Shaping a minibinder against the ribonuclease P protein of Peptococcus

A phenylalanine on a helix near the target's N-terminus presents its ring to the binder. Around it lie a tyrosine, a stretch of sheet and a rim of lysines and arginines. The target is the protein component of Peptococcus ribonuclease P, and the binder is a helical protein of 88 residues.

Target sequence: MLQKANRLRHPAAFQAVYNHKKSLANRHLVCYLLPRADGGATRFGFSISKKVGKAHTRNQLKRRLSEITRLHLADIRSGYDVIIIVRRPAVALSYAALQKAYLTLLGKGGLYDAPR

Starting binder: QQEEKKEEKEEEELEVMEEIMGEVMDAIADNDADQAQKIYEKYEKKNDSPNVKSFIRNLQKDNFKEMLKHFQEQMKKEEEEEEEEEQQ

The two are predicted to dock like this:
Amino acid sequence: MLQKANRLRHPAAFQAVYNHKKSLANRHLVCYLLPRADGGATRFGFSISKKVGKAHTRNQLKRRLSEITRLHLADIRSGYDVIIIVRRPAVALSYAALQKAYLTLLGKGGLYDAPR
Amino acid sequence: QQEEKKEEKEEEELEVMEEIMGEVMDAIADNDADQAQKIYEKYEKKNDSPNVKSFIRNLQKDNFKEMLKHFQEQMKKEEEEEEEEEQQ
């Protein structure tokens, strides 16, 4: 479970990330990111449309992404607000494939470096 | 208690904003500007929250064609990178 310090919890912060207009995408995910002015912990929000699936499926995807994030926090750069949007094709991914798609996308955004 | 109620209200607003963004991104990925407009109208009608309304207005100000082009460029770049990795 992702700690409160790493969760994007406020509407104003969510809107600020979107308004910054910096985004990256792949087949499965979209990532919006904003450097935090205060340099604090990186915070994550997970946006999952109801079209992706039923509540159980959406909750499972959010839990998987939160767990991947928690387990890799040491390799994720601090100082950002991040919104992850889950696209419909992500439903078919295994945990390992979702992890690869997610961390690769964060890496393209300059937030993730795989351990050596 | 008053802090807790504010947090609950903001969590509800955030949940709605996350839904809107996900649905709009799906419409952009499908090149479906009419669907994006229907999403904006649907959520404006359902919600009186200033945060949600402001977010919808900001989404509507964006040029749909520019967002679609950016998305298509990202998808094309991703496909090219996947093909290179598979050939190695």

Every structure and binding effect described here is computed, not measured. Each variant is compared with the baseline, the best design up to that point. Swaps are always in the binder.

We begin with D26E, in the binder's first helix, where the aspartate only grazes the target's S49, K51 and R88. The variant is predicted to bind better and becomes the baseline. The glutamate forms salt bridges with the target's R87 and R88 and a hydrogen bond to the R88 backbone. The charge is unchanged, so the likely gain is reach: an extra methylene brings the carboxylate to the arginines.

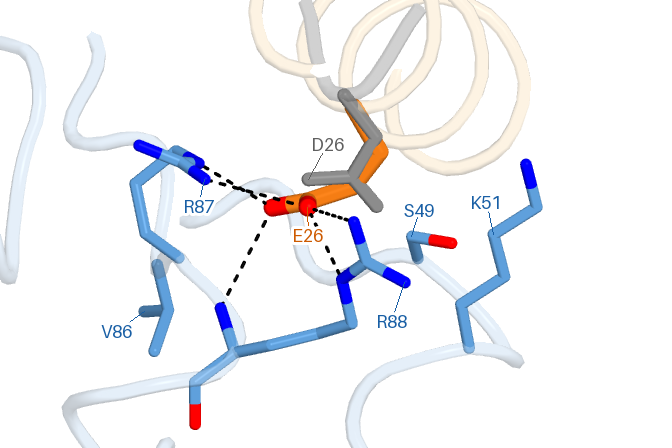
D26E is shown near the target's R87 and R88, with the old side chain gray, the new one orange and target residues blue. Throughout, dashed lines are the polar contacts of just the one model drawn; only those that persist from model to model count as bonds in the text.

E13D, L14F, E18R and G22Y all alter the first helix. Binder E13 skims the target's P11, L14 rests on its R9 and F14, E18 meets its F14, F46, S47 and K62, and G22 lies near its S47, S49 and I85. The calculation strongly disfavors the set. The new phenylalanine adds the target's L8 and the tyrosine reaches its S49, K51 and V52, but the salt bridge to K62 and the backbone hydrogen bond to S47 disappear. Added bulk and a positive charge facing a basic target may both contribute.

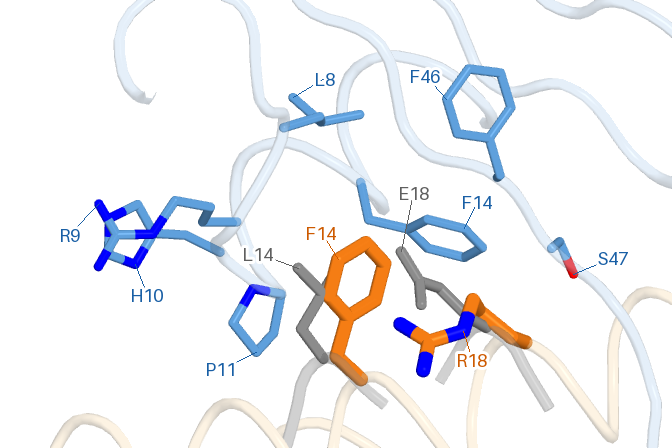
E18R and L14F are shown with the target's L8, R9, F14, F46 and S47.

The next variant combines M21K, S54K, F55M and E78A. Binder M21 sits among the target's F14, Y18, Y32, I83 and I85, and F55 covers its F14, Q15 and Y18. Binder S54 brushes the target's Q15, while E78 meets its N26 and R27. This design is predicted to bind far worse, and no reliable bound arrangement emerges. Burying lysine in a hydrophobic patch is a plausible cause, though the swaps cannot be separated.

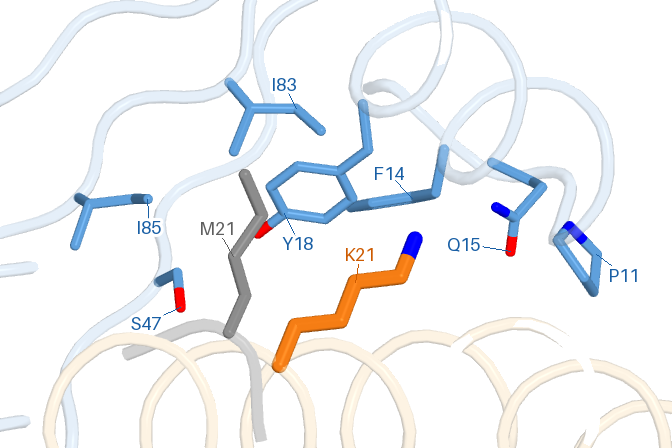
M21K is shown with the target's F14, Y18, I83 and I85.

M21L and E23Q change that same methionine and a glutamate that hydrogen-bonds to the target's S49 and K50 backbone. The pair is expected to enhance affinity, and both enter the baseline. Leucine retains the target's F14, Y18 and I85, glutamine lies against its K51, and binder E19 takes up the bond to the K50 backbone. Leucine may fill the patch with less flexibility to lose than methionine, but either swap could supply the gain.

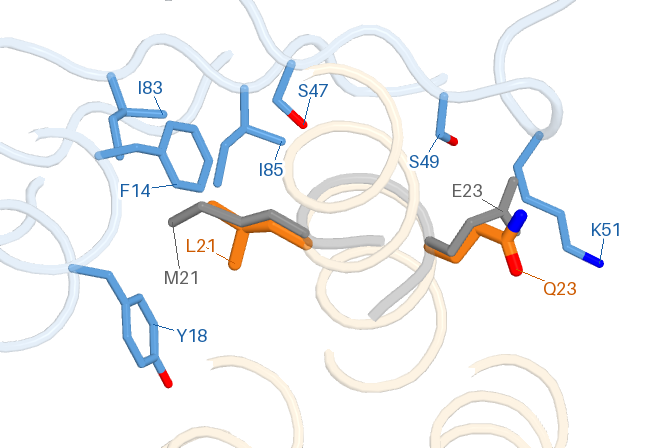
M21L and E23Q are shown with the target's F14, Y18, I85, S49 and K51.

Now take E13F, L14I, E19D and F71V. Binder E13 and F71 make glancing contact with the target's P11 and R87, respectively; L14 lies on its R9 and F14, and E19 on its S49 and K50. A large loss of affinity is predicted. The new phenylalanine and isoleucine both contact the target's P11, but valine has no steady partner and aspartate loses the bond to the K50 backbone. Shorter reach may matter, as may placing β-branched residues in helices.

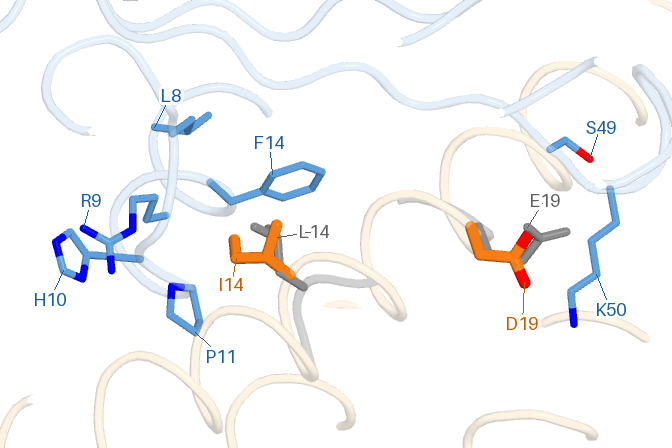
L14I and E19D are shown with the target's R9, P11, F14, S49 and K50.

E19Y, L21I, F71M and E81F follow. Binder E19 bonds to the target's K50 backbone, L21 meets its F14, Y18 and I85, F71 grazes its R87, and E81 pairs with its K108. The combination is heavily disfavored by the calculation. Tyrosine touches the target's K50 without the hydrogen bond, isoleucine loses its F14, and the K108 salt bridge goes. The isoleucine result suggests that shape matters at position 21 along with hydrophobicity, although that swap is not isolated.

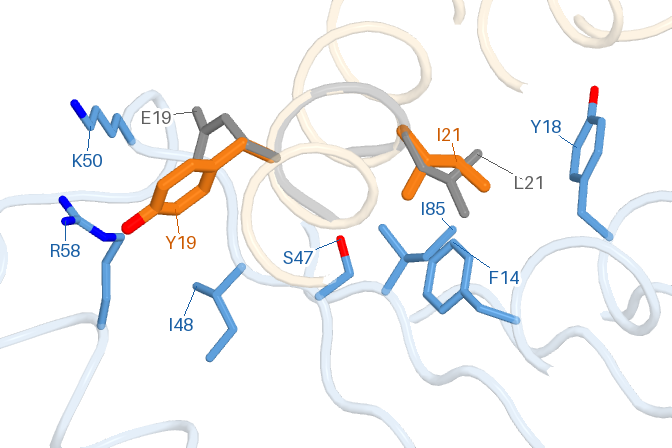
L21I and E19Y are shown with the target's F14, Y18, I85 and K50.

L14W and E26D replace the leucine on the target's R9 and F14 and the glutamate paired with its R87 and R88. The variant is predicted to bind much worse. Tryptophan spreads onto the target's L8, H10 and G45, while aspartate loses the salt bridges. Undoing D26E probably explains part of the decline, so the tryptophan's share is uncertain.

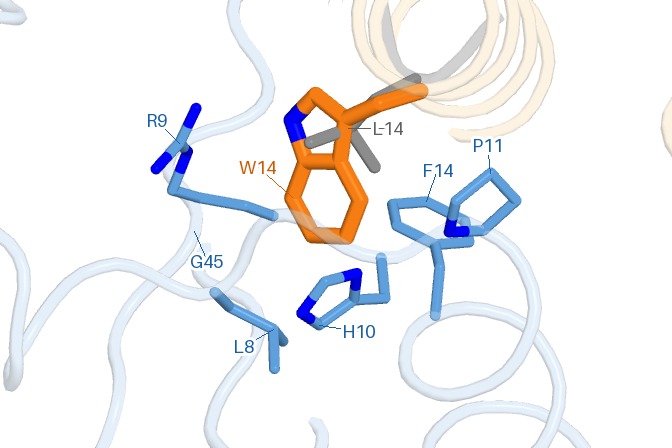
L14W is shown with the target's L8, R9, H10, F14 and G45.

Consider E18L, N58R, N63G and Q74L. Binder E18 lies on the target's F14 and S47, and N58, in the third helix, hydrogen-bonds to its Q15. Binder N63 is a loop residue without steady target contact, and Q74, in the fourth helix, meets the target's L24 and A25. The calculation favors this variant, which becomes the baseline.

Binder L18 keeps the backbone bond to the target's S47 and contacts both F14 and F46. Arginine lies along the target's Y18 and bonds to its N19, despite the like charge of K21 nearby, and binder L74 covers the target's S23 through A25. Leucine plausibly suits the aromatic surroundings of position 18 better than a charged side chain, but the credit belongs to the group.

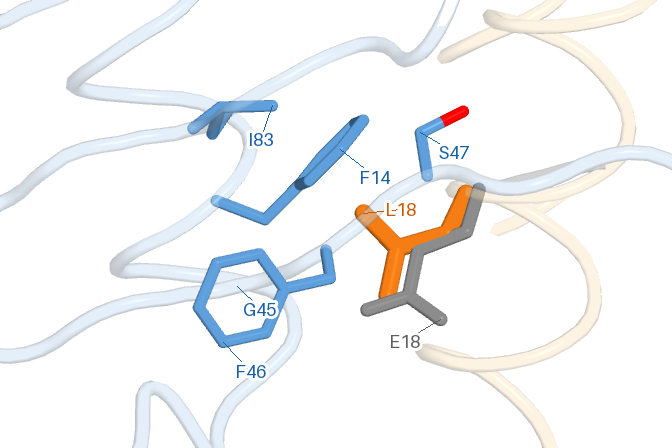
E18L is shown with the target's F14, F46 and S47.

In E7L, E11D, L59H and D62Q, the outgoing E7 and E11 pair with the target's R9. Binder L59 and D62 touch its Y18, and D62 also pairs with its K21. These swaps are expected to reduce affinity. Binder D11 keeps its salt bridge, and histidine and glutamine both hydrogen-bond to the target's Y18, but positions 7 and 62 lose their ion pairs and binder R58 loses its contacts. Neutral replacements may serve this basic surface less well.

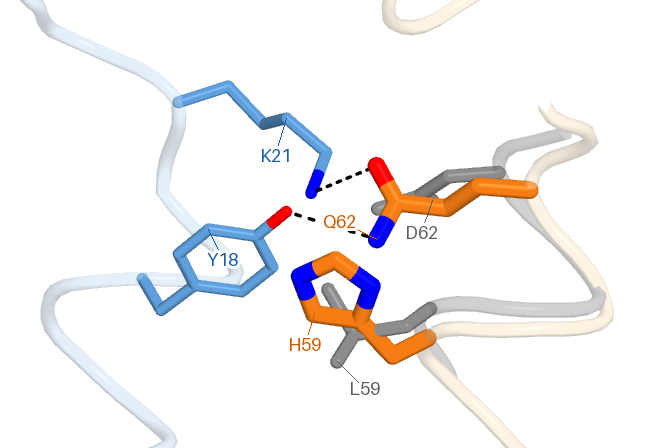
D62Q and L59H are shown with the target's Y18 and K21.

L14A and G22E change the leucine against the target's R9 and F14 and the glycine whose backbone bonds to its S47. The pair is predicted to bind far worse. Alanine no longer reaches the target's F14. Glutamate contacts the target's S47 through S49 and I85, while binder L18 and E19 lose their hydrogen bonds to S47 and K50. A side chain at position 22 may wedge the helix away from the strand, and alanine may leave a gap.

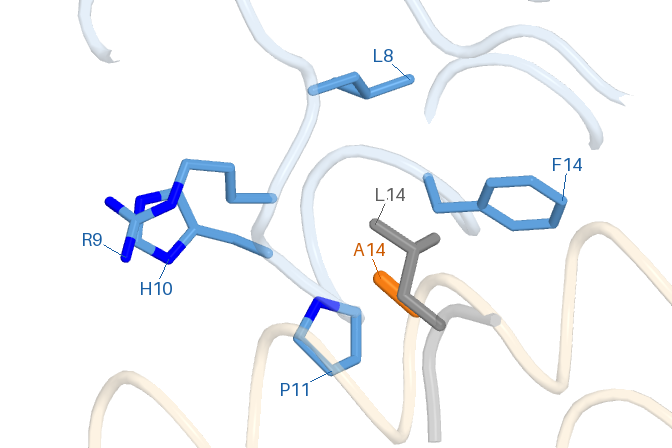
L14A is shown with the target's R9, P11 and F14.

E81V, alone, replaces a fourth-helix glutamate paired with the target's K108. Predicted binding is essentially unchanged, and the baseline stays. Valine makes no steady contact, so this salt bridge seems dispensable, perhaps because binder E78 also pairs with K108.

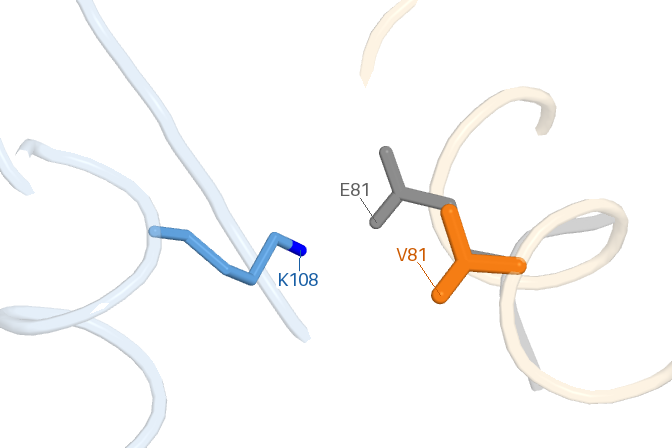
E81V is shown with the target's K108.

A29Y enlarges a first-helix alanine that just reaches the target's R87. The calculation has no clear preference, so alanine remains. Tyrosine settles against the target's V30 and R87, but binder E26 loses its salt bridge to R87. The gain and loss may cancel.

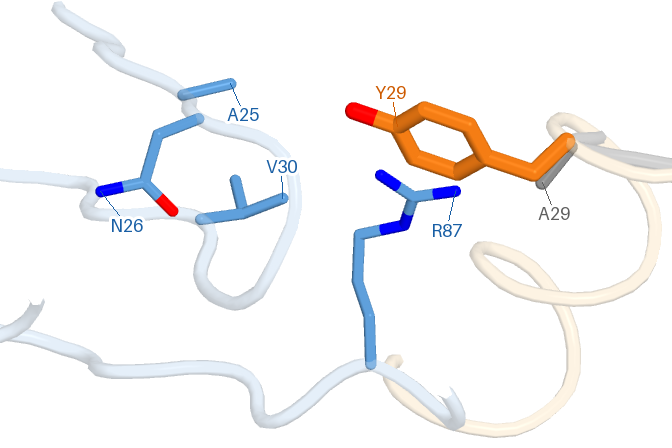
A29Y is shown with the target's V30 and R87.

E19Q and R58L alter the glutamate on the target's S49 and K50 and the arginine on its Y18 and N19. Expected affinity stays about level, and neither is kept. Glutamine bonds to the backbone of the target's I48 and K50, and leucine still covers its Y18 and N19. Neither charge appears essential, unless the effects offset each other.

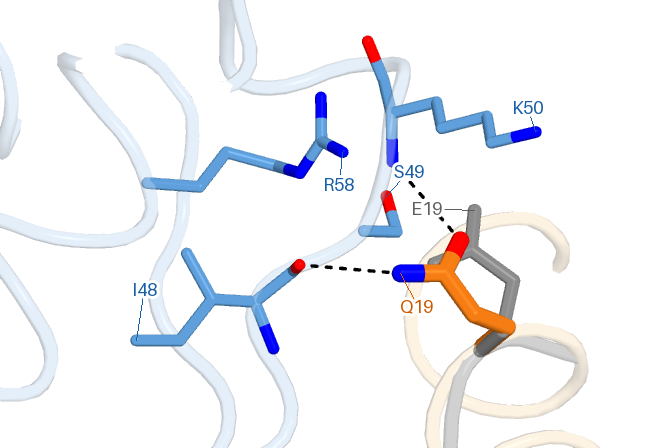
E19Q is shown with the target's I48, S49 and K50.

Q23R and L59A replace side chains resting on the target's K51 and Y18, respectively. This variant is predicted to bind about as well as the baseline, which stands. Arginine only skims the target's S49 and K50, and alanine hardly reaches its Y18. The original contacts probably contribute little.

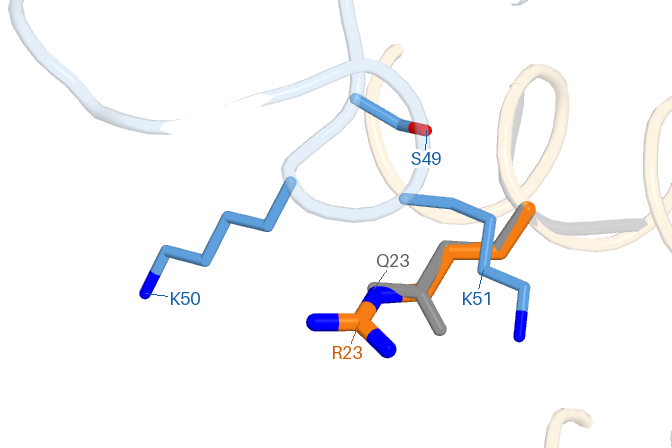
Q23R is shown with the target's S49, K50 and K51.

M17L, L21E, G22D and E81K come together. Binder M17 touches the target's P11 and F14, L21 its F14, Y18 and I85, G22 its S47, and E81 its K108. Affinity is expected to fall sharply, and the calculation finds no dependable placement for the binder. Carboxylates in the hydrophobic patch and tight against the strand are likely culprits, even on a positively charged target.

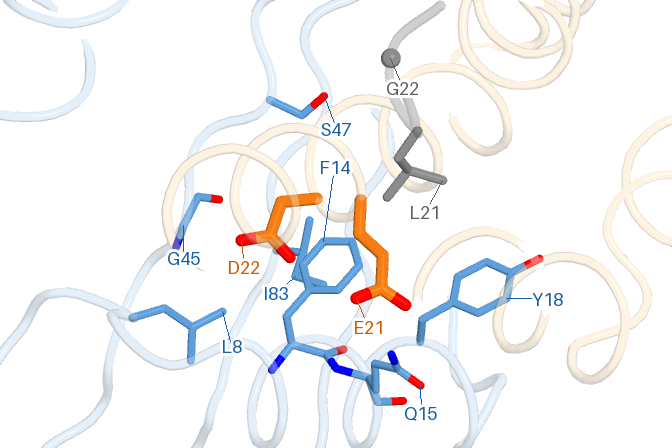
L21E and G22D, with the variant laid onto the earlier design's pose, are shown with the target's F14, Y18, S47 and I83.

D30E lengthens a first-helix aspartate paired with the target's R88. It is neither favored nor disfavored by the calculation, and is not adopted. Glutamate makes the same salt bridge, so extra length presumably adds little where aspartate already reaches.

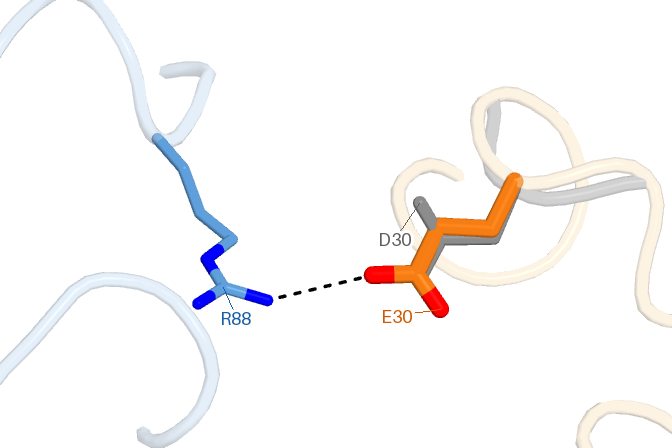
D30E is shown with the target's R88.

The best design overall carries E18L, M21L, E23Q, D26E, N58R, N63G and Q74L. It is predicted to bind far better than the start, with a confidently modelled interface.

Final binder: QQEEKKEEKEEEELEVMLEILGQVMEAIADNDADQAQKIYEKYEKKNDSPNVKSFIRRLQKDGFKEMLKHFQELMKKEEEEEEEEEQQ

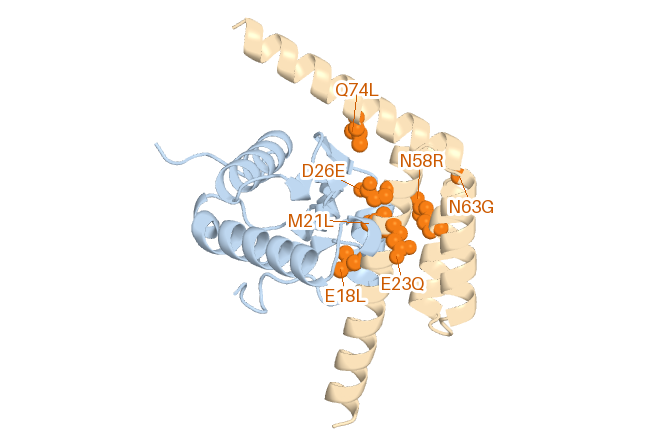
The final complex is shown with the target pale blue, the binder pale orange and the side chains that differ from the start as orange spheres.

The predictions favor a hydrophobic center around the target's F14, Y18 and I85, supplied by leucines at binder positions 14, 18 and 21 together with M17 and F55. They favor glycine at 22, close to the target's S47, and leucine at 74 over its S23 through A25. At the rim they favor acids that reach basic partners: glutamate at 26 for the target's R87 and R88, the best-isolated preference, and probably E7 and D62 for its R9 and K21. Position 19 appears to need glutamate or glutamine to reach the target's backbone, while 23, 29, 30, 58 and 81 tolerate the alternatives seen in the unchanged outcomes.

The calculations argue against charge at 21, a side chain at 22, replacing the leucine at 14 and shortening the glutamate at 26. Most of these warnings come from combined swaps, so they are tendencies rather than verdicts on single residues.